# Side-chain replacements in a minibinder against a DUF2293 protein

Our target is a DUF2293 domain-containing protein, named for a domain of unknown function. The site we are looking at is a helical surface with exposed aromatic rings, bordered by acidic side chains and loops.

The target sequence: MRRYTGRRRAIARALTALLPMAPYADMEAIRADAGAAHLKTLPPSIAVWLATVAHVRHAHTGYEQLLAEGYDRDAARFFVIDEINAVLTRWRATRLLDPDDDEI

The starting design, a minibinder of 94 residues: SRKRRKARSIAAQVAIYLNLSIQKKLRGEATDEEAEFIVRMVNRYVRYMIRFGLFEFVDDAREILRLAQELVKDNPELKERVEEIIRYFEENTQ

The predicted pose of the binder on its target:
């Protein structure tokens, strides 16, 4: 219980630090995603980052359209990196997706 | 390695996409925004293939760079950016 309460607080803190100007609806979606079971073993800041990238990719890029056109996931992810970073820049994010260092 | 095999798959698909997309833009009239997007993707492709040592794509990259030069020949800013990508490509391939 104590760790669970502390983790939600740490996620909220990391999210506010990462995305100071993101819309409320996007912040709420990312916060929920960052608490997902498959991310619970990760440090909160990493869980928030991964949830942020995934949310932006699905909600704010042409990613789903590329998949519908028949591109596999890795190629579609490669094509939308600049769109993800454009959204993150508009939100004044403190980190951007780096295709050379980050798993995309 | 597994990372290298994944990178090869991505590079193969990106090479096909860029070749077809640039040729289509050359047959039509590309906006400055469309041309700038293509230049960014060409830069990313070239740096990606070099990072992962995917030298089987050198000929594909060379043709893509040639097409990109033609696409941006009347845009001085984008032309300079493509020339920078070419210099990087030449410095890092044999």
């Amino acid at each position: 219980m104590r760790r669970y309460t502390g983790r939600r607080r740490a996620i909220a803190r990391a999210l506010t630090a990462l995305l100071p100007m993101a819309p409320y609806a996007d912040m709420e979606a990312i916060r929920a995603d960052a608490g997902a079971a498959h991310l619970k073993t990760l440090p909160p800041s990493i869980a928030v980052w991964l949830a942020t990238v995934a949310h932006v990719r699905h909600a704010h890029t042409g990613y789903e359209q590329l998949l519908a056109e028949g591109y596999d996931r890795d190629a579609a992810r490669f094509f939308v990196i600049d769109e993800i970073n454009a959204v993150l820049t508009r939100w004044r994010a403190t980190r951007l997706l780096d295709p050379d260092d980050d798993e995309i | 390695s597994r990372k290298r095999r994944k990178a090869r798959s991505i590079a193969a698909q990106v090479a096909i996409y860029l070749n077809l997309s640039i040729q289509k833009k050359l047959r039509g009239e590309a906006t400055d925004e469309e041309a700038e997007f293509i230049v960014r993707m060409v830069n990313r492709y070239v740096r990606y293939m070099i990072r992962f040592g995917l030298f089987e794509f050198v000929d594909d990259a060379r043709e893509i760079l040639r097409l990109a030069q033609e696409l941006v020949k009347d845009n001085p800013e984008l032309k300079e950016r493509v020339e920078e990508i070419i210099r990087y490509f030449e410095e890092n391939t044999q």

Every structure and outcome here comes from computation, so the verdicts reflect predicted interfaces and not measured affinities.

The starting binder presents two helices to the target's Phe78 and Phe79. From helix 1, Ile10, Val14 and Tyr17 lie against these rings, and from helix 2, so do Met41, Arg44 and Tyr48. Salt bridges surround them, linking binder Lys6 to target Asp74, binder Arg40 and Arg44 to target Asp82, and binder Arg51 to target Asp100. Each variant is made from the best design so far, the current lead, and is compared with it.

## Arg40→Met

Introduce Arg40→Met and what you get is no real shift in predicted binding. On binder helix 2, the arginine rests against target Asp82 and forms a salt bridge with it. Methionine still touches Asp82 but has no charge to pair with it, and binder Tyr17 loses contact with target Tyr71. This salt bridge seems to contribute little, and the starting design remains the lead.

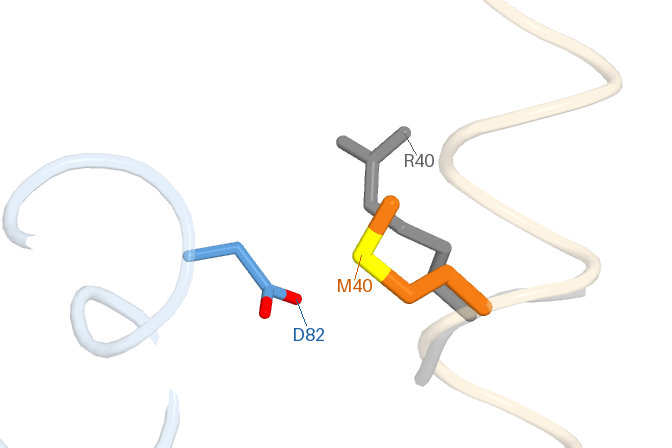
Arg40→Met beside target Asp82, with the old side chain in gray, the new one in orange and the target in blue. The close-ups each come from a single predicted structure, whose polar contacts are dashed; only those that persist from model to model count as bonds in the text.

## Arg44→Trp

If Arg44→Trp is applied to the binder, binding is predicted to go down. This helix 2 arginine lies along target Phe78 and Ile81 and pairs its charge with Asp82. With tryptophan, the binder cannot be placed reliably, so we have no new contacts to read. A bulky, rigid ring may fit poorly here. We keep the arginine.

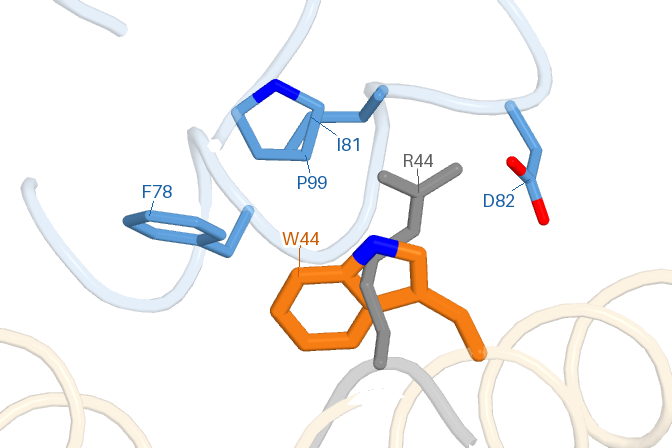
Arg44→Trp with target Phe78, Ile81, Asp82 and Pro99.

## Val14→Leu

Here Val14→Leu keeps predicted binding about steady. Both side chains reach from helix 1 to target Phe78 and Phe79, and binder Gln13 adds a hydrogen bond to the backbone of target Asp72. The extra carbon apparently buys nothing against the same rings, so leucine is not carried forward.

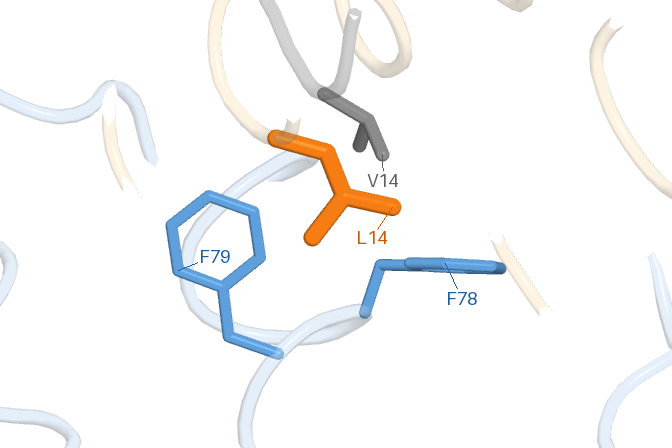
Val14→Leu with target Phe78 and Phe79.

## Arg40→Gly

Once Arg40→Gly is in the sequence, computed affinity is essentially unchanged. Glycine gives up both the packing and the salt bridge with target Asp82. Elsewhere, binder Lys3, Ser21 and Phe52 pick up target Asp101, Tyr71 and Asp100, respectively, while binder Ile10 leaves target Asp74. Together with the methionine variant, this suggests that Arg40 is dispensable. The lead stays as it is.

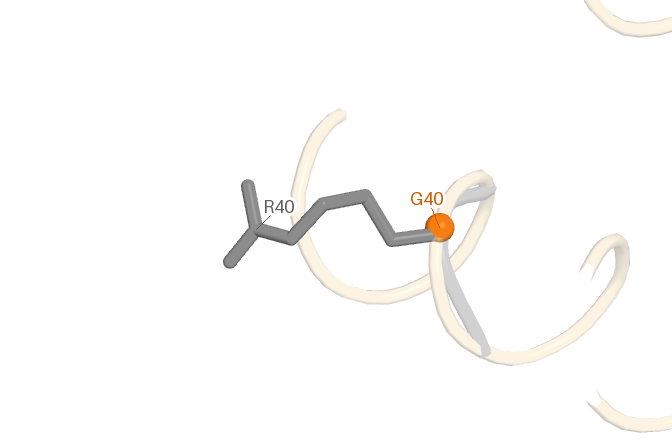
Arg40→Gly, with the old binder laid onto the new pose and no target residue near enough to draw.

## Ile10→Tyr

The binder is changed by Ile10→Tyr, and what follows is impaired binding in the prediction. Isoleucine on helix 1 sits against target Asp74 and Phe78, whereas the tyrosine variant finds no dependable position on the target. Its large ring may be too much for that space. Isoleucine stays.

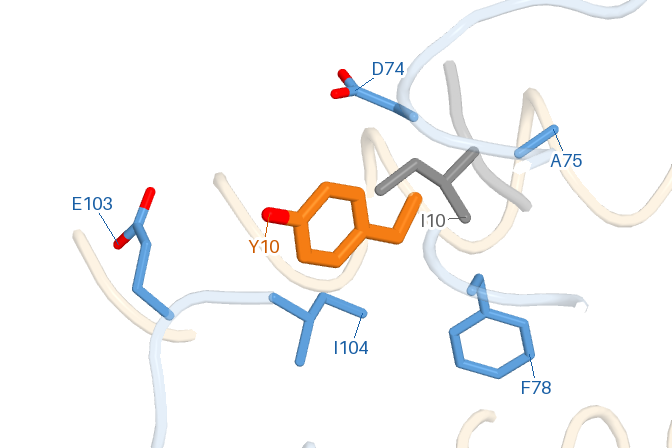
Ile10→Tyr with target Asp74, Ala75, Phe78, Glu103 and Ile104.

## Thr31→Ser

Relative to the current lead, Thr31→Ser is predicted to bind about the same. This position lies in a binder loop, and neither residue keeps in contact with the target. Removing a methyl group there presumably matters little to the interface, and we leave the threonine in place.

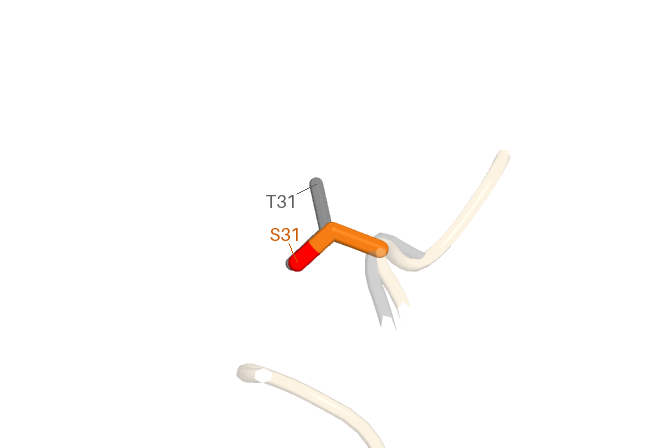
Thr31→Ser, with the old binder overlaid on the new pose and no target residue within drawing range.

## Ile10→Ser

Introduce Ile10→Ser and you get a decline in predicted binding. Serine is small and polar, and probably cannot supply the nonpolar surface that isoleucine lays against target Phe78 beside Asp74. That is an inference, because the modelled complex is too uncertain to show what serine touches. Again we keep isoleucine.

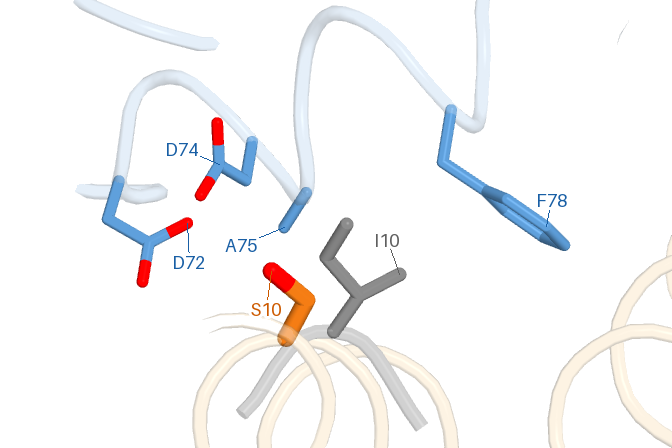
Ile10→Ser with target Asp72, Asp74, Ala75 and Phe78.

## Tyr48→Leu

If we apply Tyr48→Leu, predicted binding goes up sharply. On helix 2, leucine meets target Phe78 just as tyrosine does, and the new contacts appear elsewhere. Binder Gln13 and Arg44 gain hydrogen bonds to the backbones of target Asp72 and Phe78, respectively, and binder Phe52 reaches target Ile104. A smaller hydrophobic side chain may let the neighbors settle closer while still covering the ring. This variant becomes the current lead.

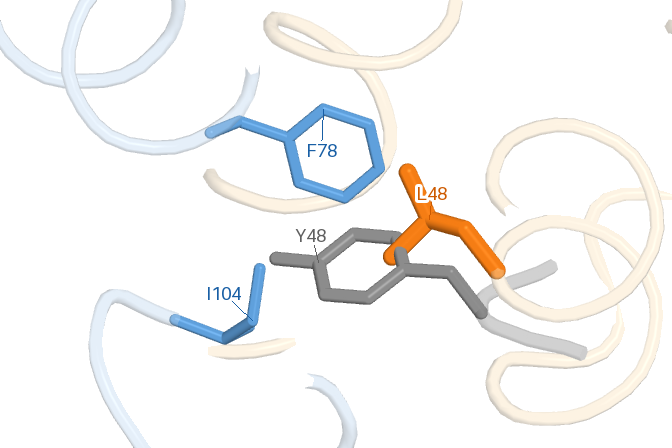
Tyr48→Leu with target Phe78 and Ile104.

## Ile10→Met

Here Ile10→Met lowers predicted binding by a wide margin. The contacts with target Asp74 and Phe78 give way to an arrangement too uncertain to interpret. Methionine is hydrophobic too, so taken with tyrosine and serine, it suggests that isoleucine's compact, branched shape matters. The lead retains Ile10.

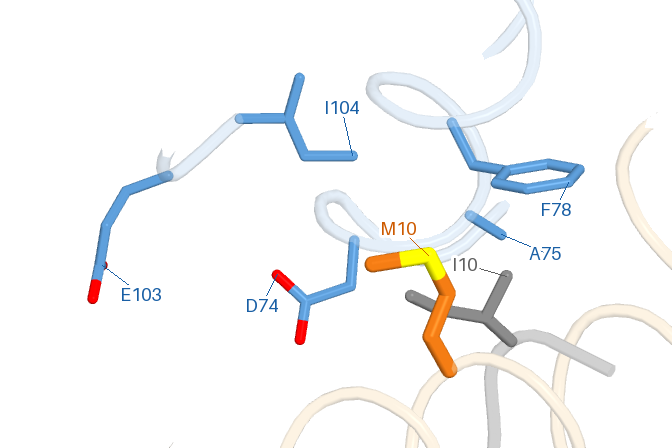
Ile10→Met with target Asp74, Ala75, Phe78, Glu103 and Ile104.

## Arg44→Met

Once Arg44→Met is in the sequence, expected affinity is far lower. In the current lead, the arginine leans on target Phe78 and Ile81 and donates a hydrogen bond to the Phe78 backbone. Methionine's side chain takes up much of the same room without offering that bond. This may be the trouble, but there is no trustworthy placement to check it against. Arginine stays.

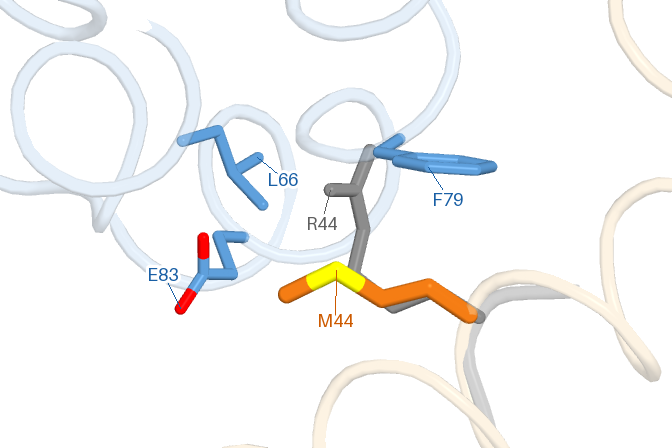
Arg44→Met, with the old binder laid onto the new pose, beside target Leu66, Phe79 and Glu83.

## Met41→Trp

We change the binder by Met41→Trp, and a severe loss of predicted binding follows. Methionine extends from helix 2 onto target Phe78 and Phe79, where its flexible chain can adapt to the rings. Tryptophan plausibly crowds them, although how this variant would sit is unresolved. We keep methionine.

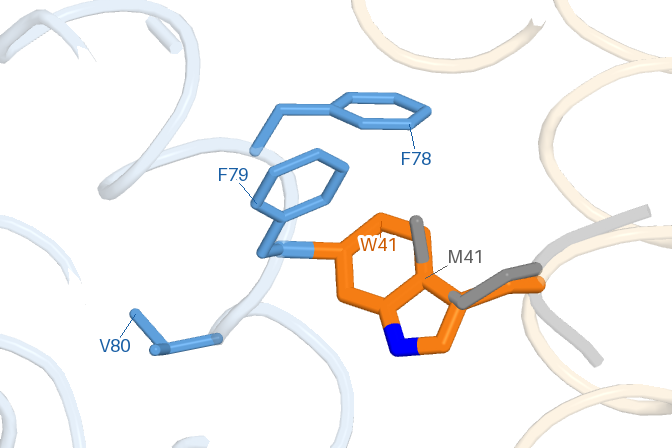
Met41→Trp with target Phe78, Phe79 and Val80.

## Tyr45→Phe

Relative to the current lead, Tyr45→Phe is expected to bind better. The helix 2 tyrosine only grazes target Phe78, the phenylalanine makes no consistent target contact in this variant, and binder Lys6 loses its salt bridge to target Asp74. These contacts do not explain the gain. Phe45 joins Leu48 in the new lead.

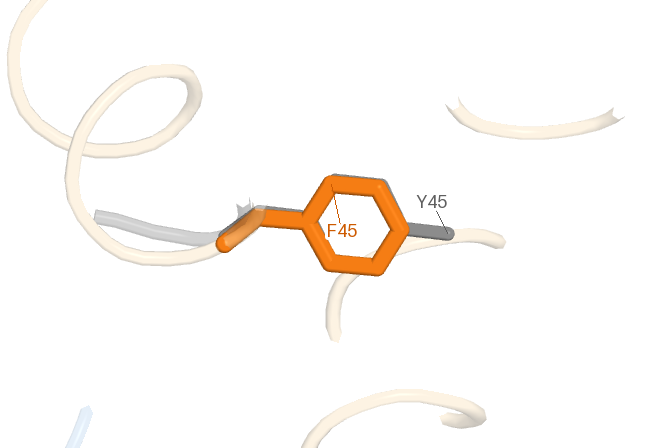
Tyr45→Phe, with no target residue close enough to show.

## Arg44→Tyr

Introduce Arg44→Tyr and modelled binding declines. Arginine now hydrogen-bonds to the backbones of target Phe78 and Pro99 while touching Phe78 and Ile81. With tyrosine, the binder sits differently: the ring meets target Leu66, Phe79, Val80 and Glu83, with a hydrogen bond to Glu83. These new contacts apparently do not make up for the original arrangement, and the lead is unchanged.

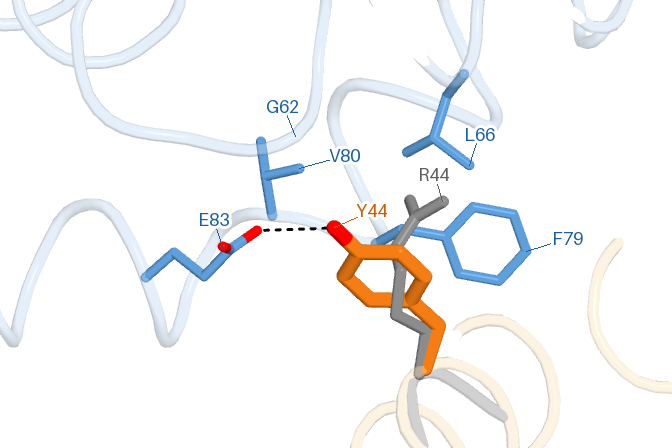
Arg44→Tyr, with the old binder overlaid on the new pose, among target Gly62, Leu66, Phe79, Val80 and Glu83.

## Val14→Gly

If Val14→Gly is applied, predicted binding goes up by a large step. Valine presses on target Phe78 and Phe79, while glycine merely brushes Tyr71 and Phe79. Around it, binder Ile10 gains target Phe79, binder Tyr17 leaves Phe79 and gains target Gly70, and binder Phe37 reaches target Gly62. Binder Met41 loses target Phe78.

Recall that leucine makes little difference at this position in the starting design. Perhaps valine and leucine both act as spacers, and removing the side chain lets the surrounding surfaces fit more closely. Gly14 is carried into the lead.

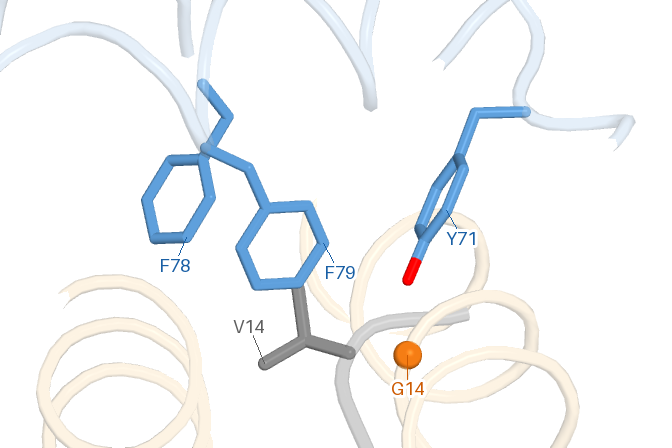
Val14→Gly with target Tyr71, Phe78 and Phe79.

## Phe37→Arg

Here Phe37→Arg holds computed binding roughly level. The helix 2 phenylalanine covers target Gly62, Leu66, Val80 and Glu83. Arginine keeps Gly62 and Glu83 and adds a salt bridge to the latter, but lets go of Leu66 and Val80. Charge pairing seems to offset the lost hydrophobic contact. The lead keeps Phe37.

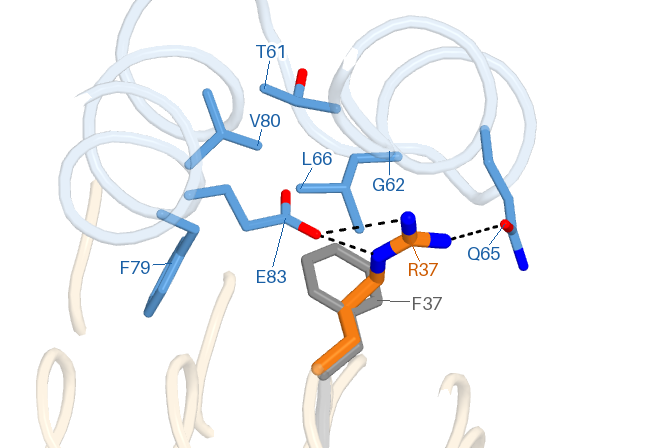
Phe37→Arg with target residues including Gly62, Leu66, Val80 and Glu83.

## Arg44→Ser

Once Arg44→Ser is in place, predicted affinity is about the same. Serine still touches target Phe78 and Phe79, but loses arginine's backbone hydrogen bonds and its reach to Ile81, Asp82 and Pro99. Meanwhile, binder Arg40 forms a salt bridge with target Asp82, and binder Arg51 switches its bridge from target Asp101 to Asp100.

So arginine is not indispensable here. A small residue may fit where tryptophan, methionine and tyrosine do not, but those variants lack Gly14, so the surrounding sequence could also account for the difference. The lead keeps Arg44.

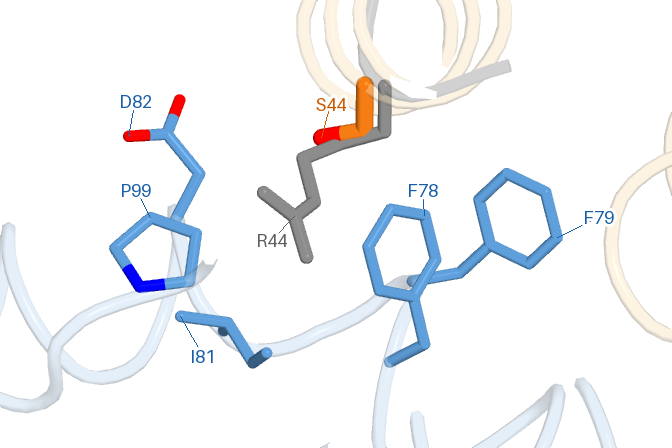
Arg44→Ser with target Phe78, Phe79, Ile81, Asp82 and Pro99.

## Val14→Gly, Tyr45→Phe and Tyr48→Leu together

The best design overall carries these three replacements. Its interface is modelled with confidence, and it is predicted to bind far better than the start.

Its sequence: SRKRRKARSIAAQGAIYLNLSIQKKLRGEATDEEAEFIVRMVNRFVRLMIRFGLFEFVDDAREILRLAQELVKDNPELKERVEEIIRYFEENTQ

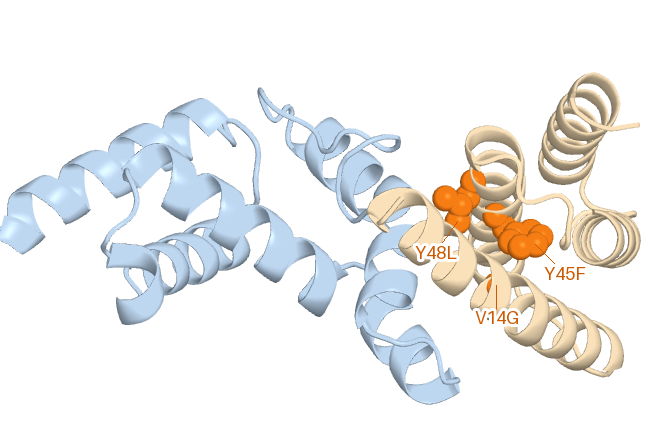
The whole final complex, with the target in pale blue, the binder in pale orange and the side chains that differ from the start as orange spheres.

So what does this target want from a binder? The predictions favor closely fitted hydrophobic cover for its Phe78 and Phe79. On the binder, that means branched Ile10 across both rings, leucine in preference to tyrosine at 48, and glycine at 14. Flexible Met41 lies against target Phe79, as does binder Phe45 in the final complex.

Around this center, the favored design answers the acidic rim with polar and positive side chains: binder Gln13 hydrogen-bonds to target Asp72, while binder Lys6 and Arg51 pair with target Asp74 and Asp101, though no variant tests these positions. Binder position 44 suits an arginine that reaches the target backbone, and tolerates serine in the final sequence. Position 37 accepts phenylalanine or arginine, and position 40 is forgiving in the starting design. What the predictions advise against is tyrosine, serine or methionine at binder position 10, tryptophan at 41, and large uncharged side chains at 44.